# Substitutions in a minibinder against a putative 3-methyladenine DNA glycosylase

The target, a putative bacterial 3-methyladenine DNA glycosylase: MAVRRLRRSFFARHSVAVAPELLGLVLLKDGVGGPIIEAEAYHEEEPSCHAHGGRTARNQSLFLRGGHLYVYRIHRSLCANVSTGPPGSGQGVLVRALLPTDGRDRIARRRGGRPERIWTDGPGKVCQALAISLDDDGQDLLSPGGVRLVDRGHRPRPDDVEVGPRVGISRAVDLPWRFLWHPPRPLGAPRT

The starting binder, a 63-residue helical protein: DDEEDFKEARRIIDELENSPMSPREFRKQLGKALVYLSRLAYNNPDNEEIIEAYEILLELIDR

In silico complex, binder last:
Amino acid sequence: MAVRRLRRSFFARHSVAVAPELLGLVLLKDGVGGPIIEAEAYHEEEPSCHAHGGRTARNQSLFLRGGHLYVYRIHRSLCANVSTGPPGSGQGVLVRALLPTDGRDRIARRRGGRPERIWTDGPGKVCQALAISLDDDGQDLLSPGGVRLVDRGHRPRPDDVEVGPRVGISRAVDLPWRFLWHPPRPLGAPRT
Amino acid sequence: DDEEDFKEARRIIDELENSPMSPREFRKQLGKALVYLSRLAYNNPDNEEIIEAYEILLELIDR
Repeated sequence: MAVRRLRRSFFARHSVAVAPELLGLVLLKDGVGGPIIEAEAYHEEEPSCHAHGGRTARNQSLFLRGGHLYVYRIHRSLCANVSTGPPGSGQGVLVRALLPTDGRDRIARRRGGRPERIWTDGPGKVCQALAISLDDDGQDLLSPGGVRLVDRGHRPRPDDVEVGPRVGISRAVDLPWRFLWHPPRPLGAPRT
Repeated sequence: DDEEDFKEARRIIDELENSPMSPREFRKQLGKALVYLSRLAYNNPDNEEIIEAYEILLELIDR
């Protein structure tokens, strides 16, 4: 049976299982974005997750059924996450990086003329490049319009995926729930 | 290919169940097994060997 990553049941799984499978899915807002290359899993049972202390007004989107956007502010940046698991379970996947394949002229402008290699190689940079804001919090990523995920057939080989510790956290620092795809050739070219 | 990926996932699971290792190394190997197995399990819901392996792996996440 063919893979259908853009179904609710795909996102209803544990965040650690979903995170590596988000690699290669294309995150878009208003035609701007590209395939995800770095993702981190968080789960309410471990102390680095915003849901660890329970549901609040600020983190409530993380408890939505899998496949919804959770946006939060940290320092001067925003971070975009994909909710996972059943409704009421606080877990999700942080999108840390993507390749800027769509809407590149807008990304260049939003990233202030910086070199392309550093446009979208961090979670705050992803949100800045795509103009994701707190108003996007709670968006259903599987519905048309707004912030959405698209499957363009980018399927990382497991050998090209690095597994390691998460970045920029002070709790549960030993958990290796960061998944980084090293694509072997430029994305965006048709595979023939 | 799916068969080779499943063999690698099973090898890692056997190590996780049967070999001493530090908690940090255990979780790293678990993450590697997930890279190989989660797609296979989702795509092959009727394959008892794959589903059993995937369920073992999920139970190990909280260990």

The binder lays its second helix across a site that mixes nonpolar and charged side chains. Binder V35 sits against target P158, V161 and F179, and binder R27 against target L175 and P176. Binder S38 and R39 meet target E21, while Y42 and N43 reach the target's N-terminal stretch. From the third helix, I61 touches target H14.

All structures and binding effects here are model predictions, and experiments might show otherwise. Each round is compared with the baseline, the best design up to that point.

## Round 1: S38→Q/I61→H/D62→N

The S38→Q/I61→H/D62→N substitutions are predicted to weaken binding sharply, leaving no reliable pose. In the baseline, binder S38 hydrogen-bonds to target R13 and A17, I61 rests on target H14, and D62 lies near the like-charged target E45. Glutamine may crowd the serine's space, but the three effects cannot be separated.

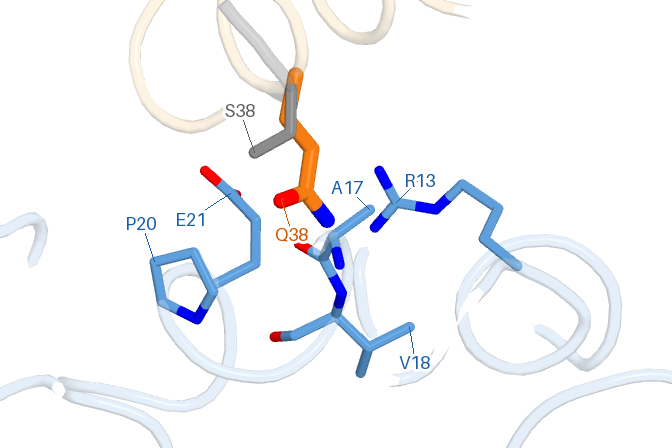
S38→Q laid onto the earlier pose, with the old side chain gray, the new one orange, and target R13, A17, V18, P20 and E21 blue. The close-ups each come from a single predicted structure, whose polar contacts are dashed; some don't hold up in repeat predictions, and the text doesn't count them.

## Round 2: P23→E/N43→F

The binder receives P23→E/N43→F, and predicted binding improves. Neither residue at binder position 23 makes steady contact. N43 touches target V3, whereas F43 lies against target R4, where a ring can plausibly cover the arginine's long side chain. Both substitutions enter the baseline.

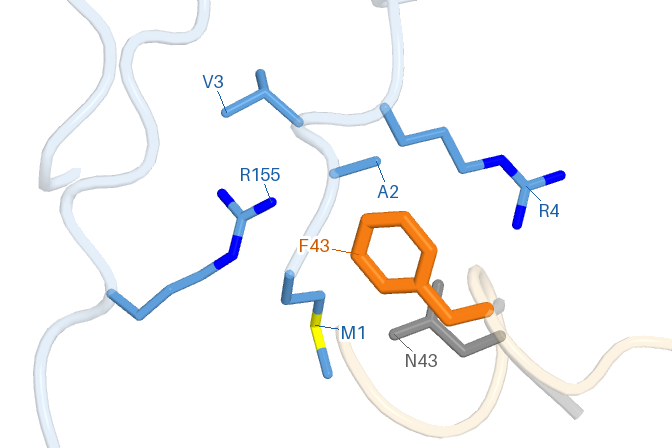
N43→F beside target M1, A2, V3, R4 and R155.

## Round 3: R24→F/R39→M/Y54→H

Tested together, R24→F/R39→M/Y54→H should come out far ahead of the baseline. Binder position 24 trades a salt bridge with target D174 for packing against P165, D174 and P176, and proline rings suit an aromatic partner. Position 39 leaves target E21 for R4 and R155, where neutral methionine probably avoids repulsion between arginines. H54 gives up the tyrosine's contacts with target R13 and A17. All three are carried forward.

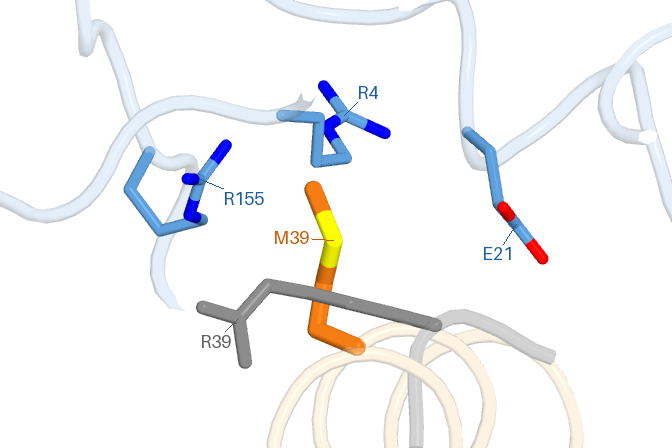
R39→M among target R4, E21 and R155.

## Round 4: F24→M/K32→L/S38→P

The F24→M/K32→L/S38→P substitutions severely compromise predicted affinity, and the complex cannot be modelled with confidence. They replace the ring on target P176, a lysine hydrogen-bonded to the target V161 backbone, and a serine now bonded to target E21. Proline lacks the backbone NH that a helix relies on, making it a likely contributor.

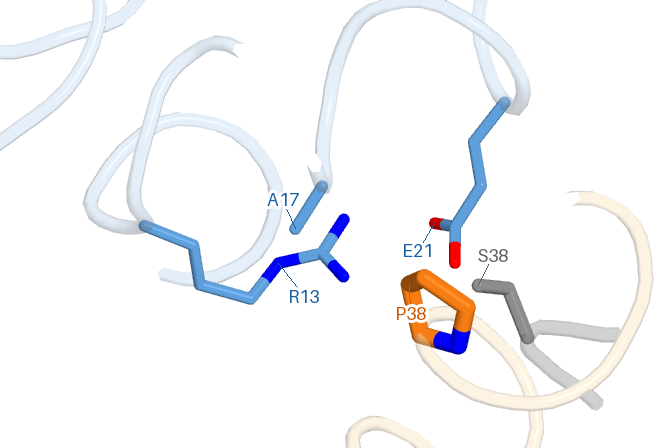
S38→P near target R13, A17 and E21.

## Round 5: R27→L/K28→V/M39→Q

With R27→L/K28→V/M39→Q, the computed outcome is a steep decline. Binder R27 spans target L175, P176 and W177, and K28 spans V163 and P176, but their replacements reach only P176. Q39 loses target R4 and merely grazes R155 and P156. Arginine and lysine offer long hydrocarbon stems as well as charge, and that reach appears useful here.

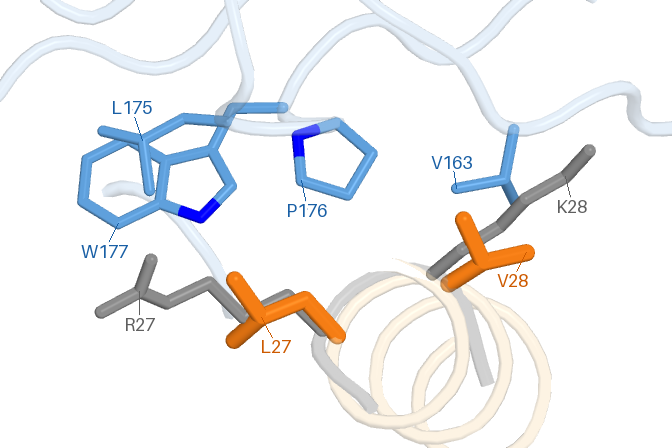
R27→L/K28→V against target V163, L175, P176 and W177.

## Round 6: D5→E/L30→F

The D5→E/L30→F variant should fall far behind the baseline. Binder E5 keeps the contact with target P158, while position 30 goes from brushing target W177 to brushing V16. Contacts appear elsewhere, including a salt bridge from binder D2 to target R155, but binder F24, R27 and K28 lose target P165, W177 and V163, respectively. The bulkier ring may unseat that end of the helix.

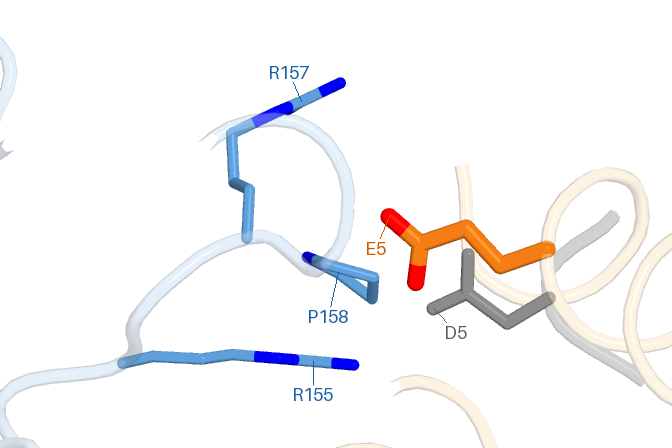
D5→E near target R155, R157 and P158.

## Round 7: R27→I/M39→E/F43→E

The R27→I/M39→E/F43→E substitutions are expected to cut affinity heavily, and no dependable pose emerges. Isoleucine shortens the side chain lying along target L175 to W177. The glutamates might seem good partners for target R4 and R155, but they replace nonpolar residues packed there, and any charge attraction does not rescue this combination.

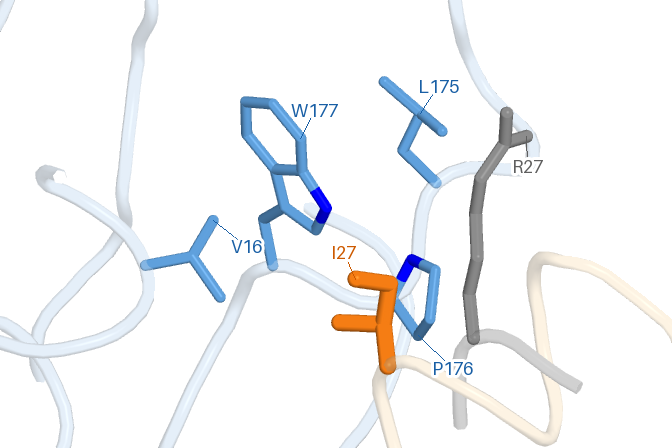
R27→I with target V16, L175, P176 and W177.

## Round 8: D5→E/Y42→H

The binder takes D5→E/Y42→H, and predicted binding drops sharply. H42 still touches target R4 but loses the tyrosine's hydrogen bond to the target R5 backbone, perhaps because it is shorter. Binder E5 stays on target P158, and both E5 and D2 gain salt bridges to target R155. Extra salt bridges do not guarantee a better prediction.

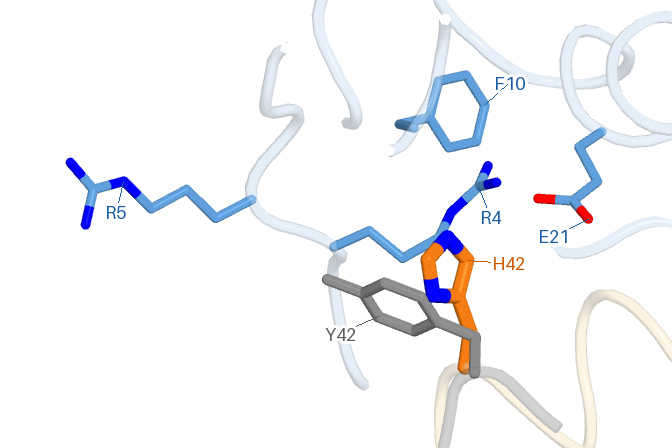
Y42→H beside target R4, R5, F10 and E21.

## Round 9: M39→Q/Y42→S

In a test, M39→Q/Y42→S should trail the baseline. Binder Q39 keeps target R155 but loses R4. S42 only skims target R4 and E21, with no bond to R5, and binder F43 loses target V3. The hold on the target's N-terminal stretch seems to loosen, though the contacts do not explain why this costs less than round 8.

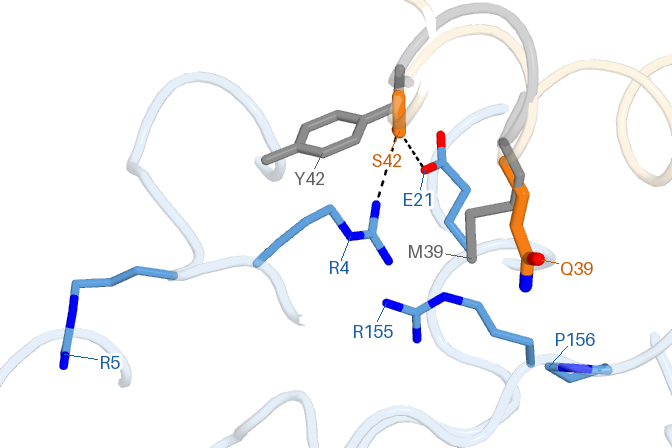
M39→Q/Y42→S with target R4, R5, E21, R155 and P156.

## Round 10: V35→L/F43→G

The V35→L/F43→G substitutions greatly reduce predicted affinity and leave the binder's placement uncertain. Leucine may be too large where binder V35 nestles against target P158, V161 and F179. Glycine is a poor helix former and removes the ring covering target A2 to R4 and R155. Either could be responsible.

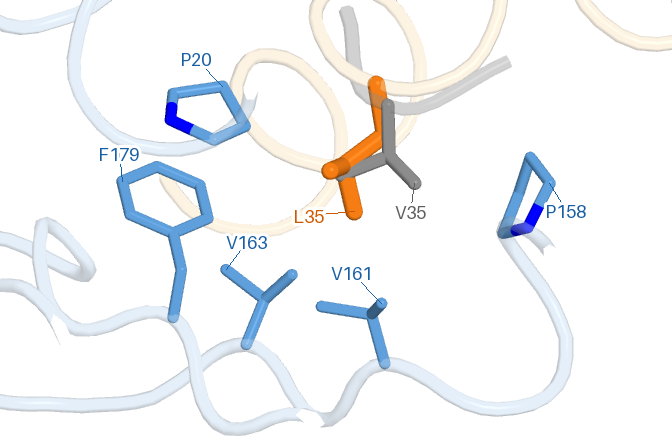
V35→L among target P20, P158, V161, V163 and F179.

## Round 11: Y42→M/I61→Q

After Y42→M/I61→Q, the modelled outcome is much weaker binding, without a trustworthy pose. Methionine lacks the hydroxyl that binder Y42 offers near target R4 and R5. Glutamine puts a polar amide where I61 covers target H14, V16 and A17, a patch that probably prefers hydrocarbon.

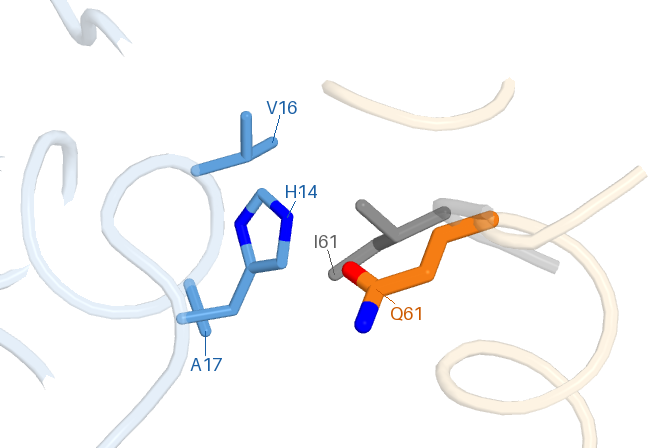
I61→Q laid onto the earlier pose, beside target H14, V16 and A17.

## Round 12: D5→E/F24→G/R27→Q

A binder with D5→E/F24→G/R27→Q should land far below the baseline, and its pose is unresolved. Alongside the longer acid near target P158, the set removes the ring on target P165, D174 and P176 and shortens the residue along L175 to W177. That loop likely loses much of its cover.

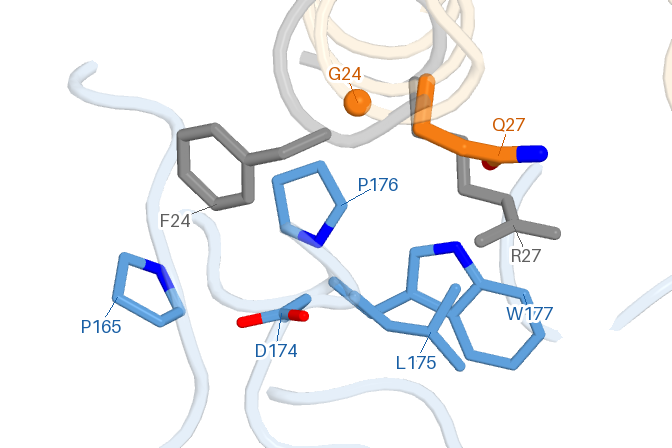
F24→G/R27→Q facing target P165, D174, L175, P176 and W177.

## Round 13: G31→W/S38→T/F43→M

The G31→W/S38→T/F43→M substitutions are predicted to damage binding badly, with no settled pose. Binder G31 lightly touches target V163, W177 and F179, so tryptophan probably has too little room. Threonine also adds a branch beside target E21, and methionine replaces the ring on target R4 and R155.

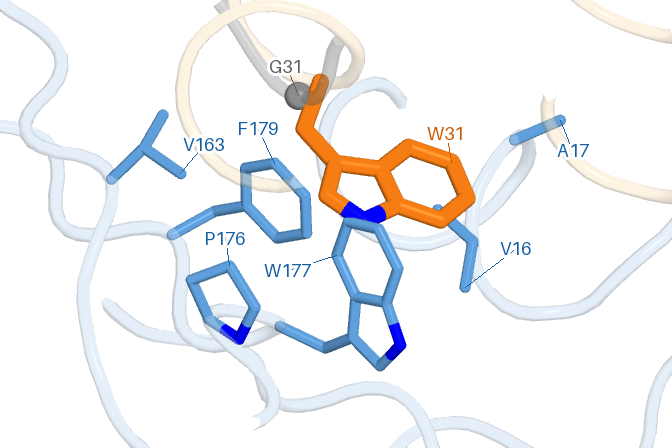
G31→W laid onto the earlier pose, among target V16, A17, V163, P176, W177 and F179.

## Round 14: D5→M/L30→Q

The next change is D5→M/L30→Q, and the computed result is a large loss, with no credible pose. Binder D5 touches target P158 and L30 only just reaches target W177, so these contacts explain little. Leucine may help hold the binder's own helices together.

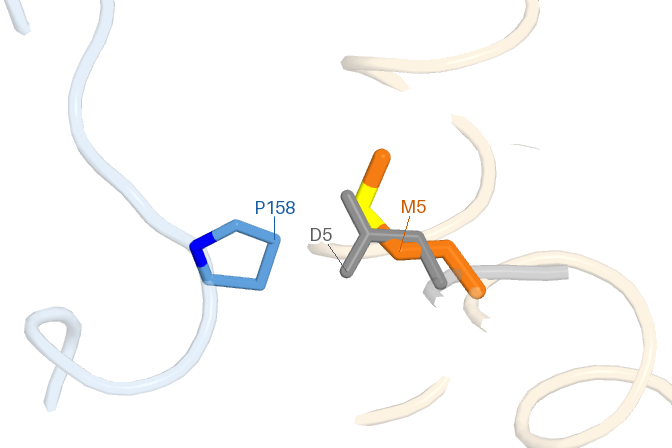
D5→M next to target P158.

## Round 15: F24→M/G31→A

If F24→M/G31→A is tested, it should finish behind the baseline. Binder A31 packs more fully than glycine against target W177 and F179, but M24 keeps only target D174, losing both prolines. Binder K28 also loses target V163. Either the missing ring or a helix nudged outward by alanine could account for the decline.

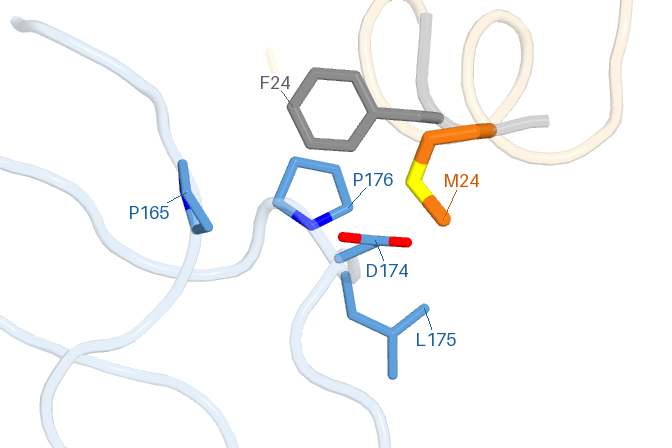
F24→M beside target P165, D174, L175 and P176.

## Round 16: M39→Y/I61→L

The M39→Y/I61→L substitutions strongly boost predicted affinity. Where binder M39 touches target R4 and R155, Y39 lies along R155, P156, R157 and P158 and hydrogen-bonds to R191. A broad ring with a polar tip seems well suited to this stretch. L61 keeps target H14 and V16 but releases A17.

Binder D2 and D5 now form salt bridges with target R191 and R157, respectively, and binder Y42 exchanges its bond to target R5 for one to D151. The contacts point toward Y39, although it is not tested alone. Both substitutions join the baseline.

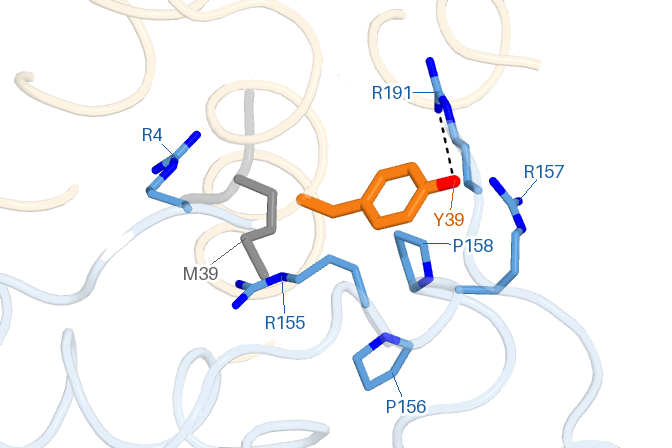
M39→Y with target R4, R155, P156, R157, P158 and R191.

## Round 17: S38→A/D62→Y

The binder is given S38→A/D62→Y, and predicted binding is essentially unchanged. Alanine rests on target E21 as serine does, suggesting the hydroxyl is dispensable in this design. Binder Y62 makes fuller contact with target H14 than D62, with no net benefit. The baseline stays.

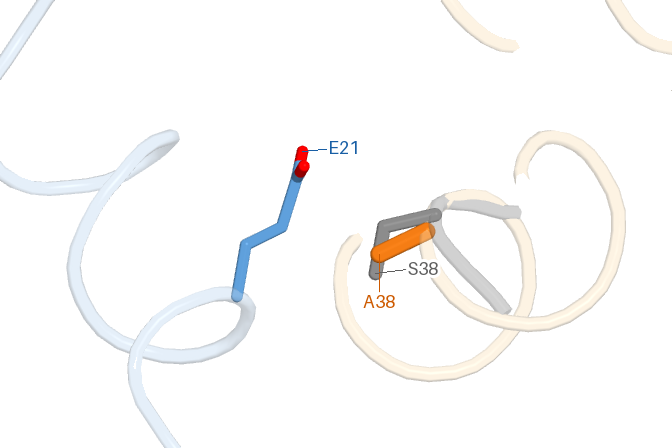
S38→A against target E21.

## Round 18: D5→Y/A53→H/E55→A

The D5→Y/A53→H/E55→A variant should come out about level with the baseline. Binder D5 pairs with target R157 but sits near the like-charged D159. Y5 hydrogen-bonds to both and packs on target P158 and D159, apparently an even trade. Binder positions 53 and 55 make no lasting contact before or after. These substitutions are not kept.

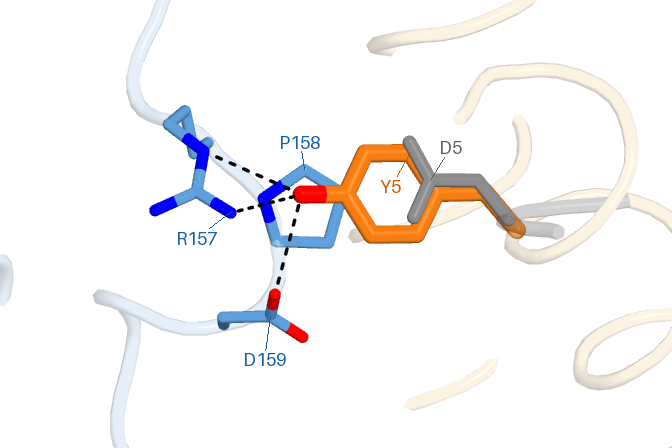
D5→Y near target R157, P158 and D159.

## The final design

The best design comes from round 16 and carries P23→E/R24→F/R39→Y/N43→F/Y54→H/I61→L. It is predicted to bind far better than the start, with a confidently modelled interface.

Its sequence: DDEEDFKEARRIIDELENSPMSEFEFRKQLGKALVYLSYLAYFNPDNEEIIEAHEILLELLDR

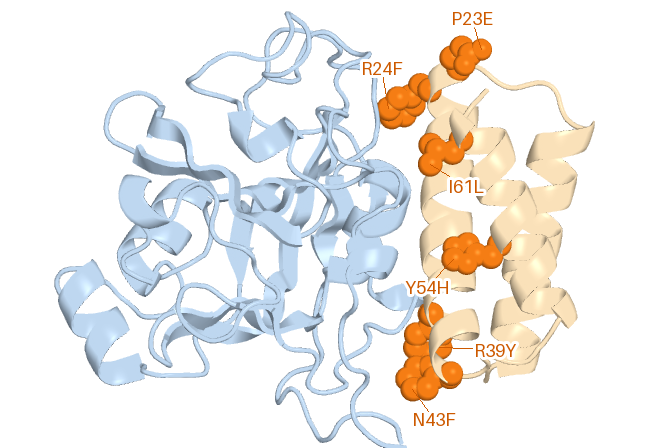
The whole final complex, with the target pale blue, the binder pale orange, and side chains that differ from the start as orange spheres.

## What this target wants

The predictions favor a second helix with aromatic residues near both ends, though every substitution is tested alongside others, so individual preferences are inferences. At one end, binder F24 covers target P165, D174 and P176, supported by the long R27 and K28. At the other, binder Y39 follows target R155 to P158, Y42 packs on target R4 and R155 and bonds to D151, and F43 meets target R155 and R191.

Between them, the models favor compact residues: glycine at binder position 31, valine at 35, and serine or alanine at 38. Leucine or isoleucine suits position 61, against target H14 and V16. Binder D2 and D5 pair with target arginines, although tyrosine appears acceptable at 5.

The predictions argue against shortening binder positions 27 and 28, removing the rings at 24 or 43, replacing Y42 or L30, crowding 31, 35 or 38, and making 61 polar. Around this target's arginines, they favor broad aromatic contact over simply adding acidic residues.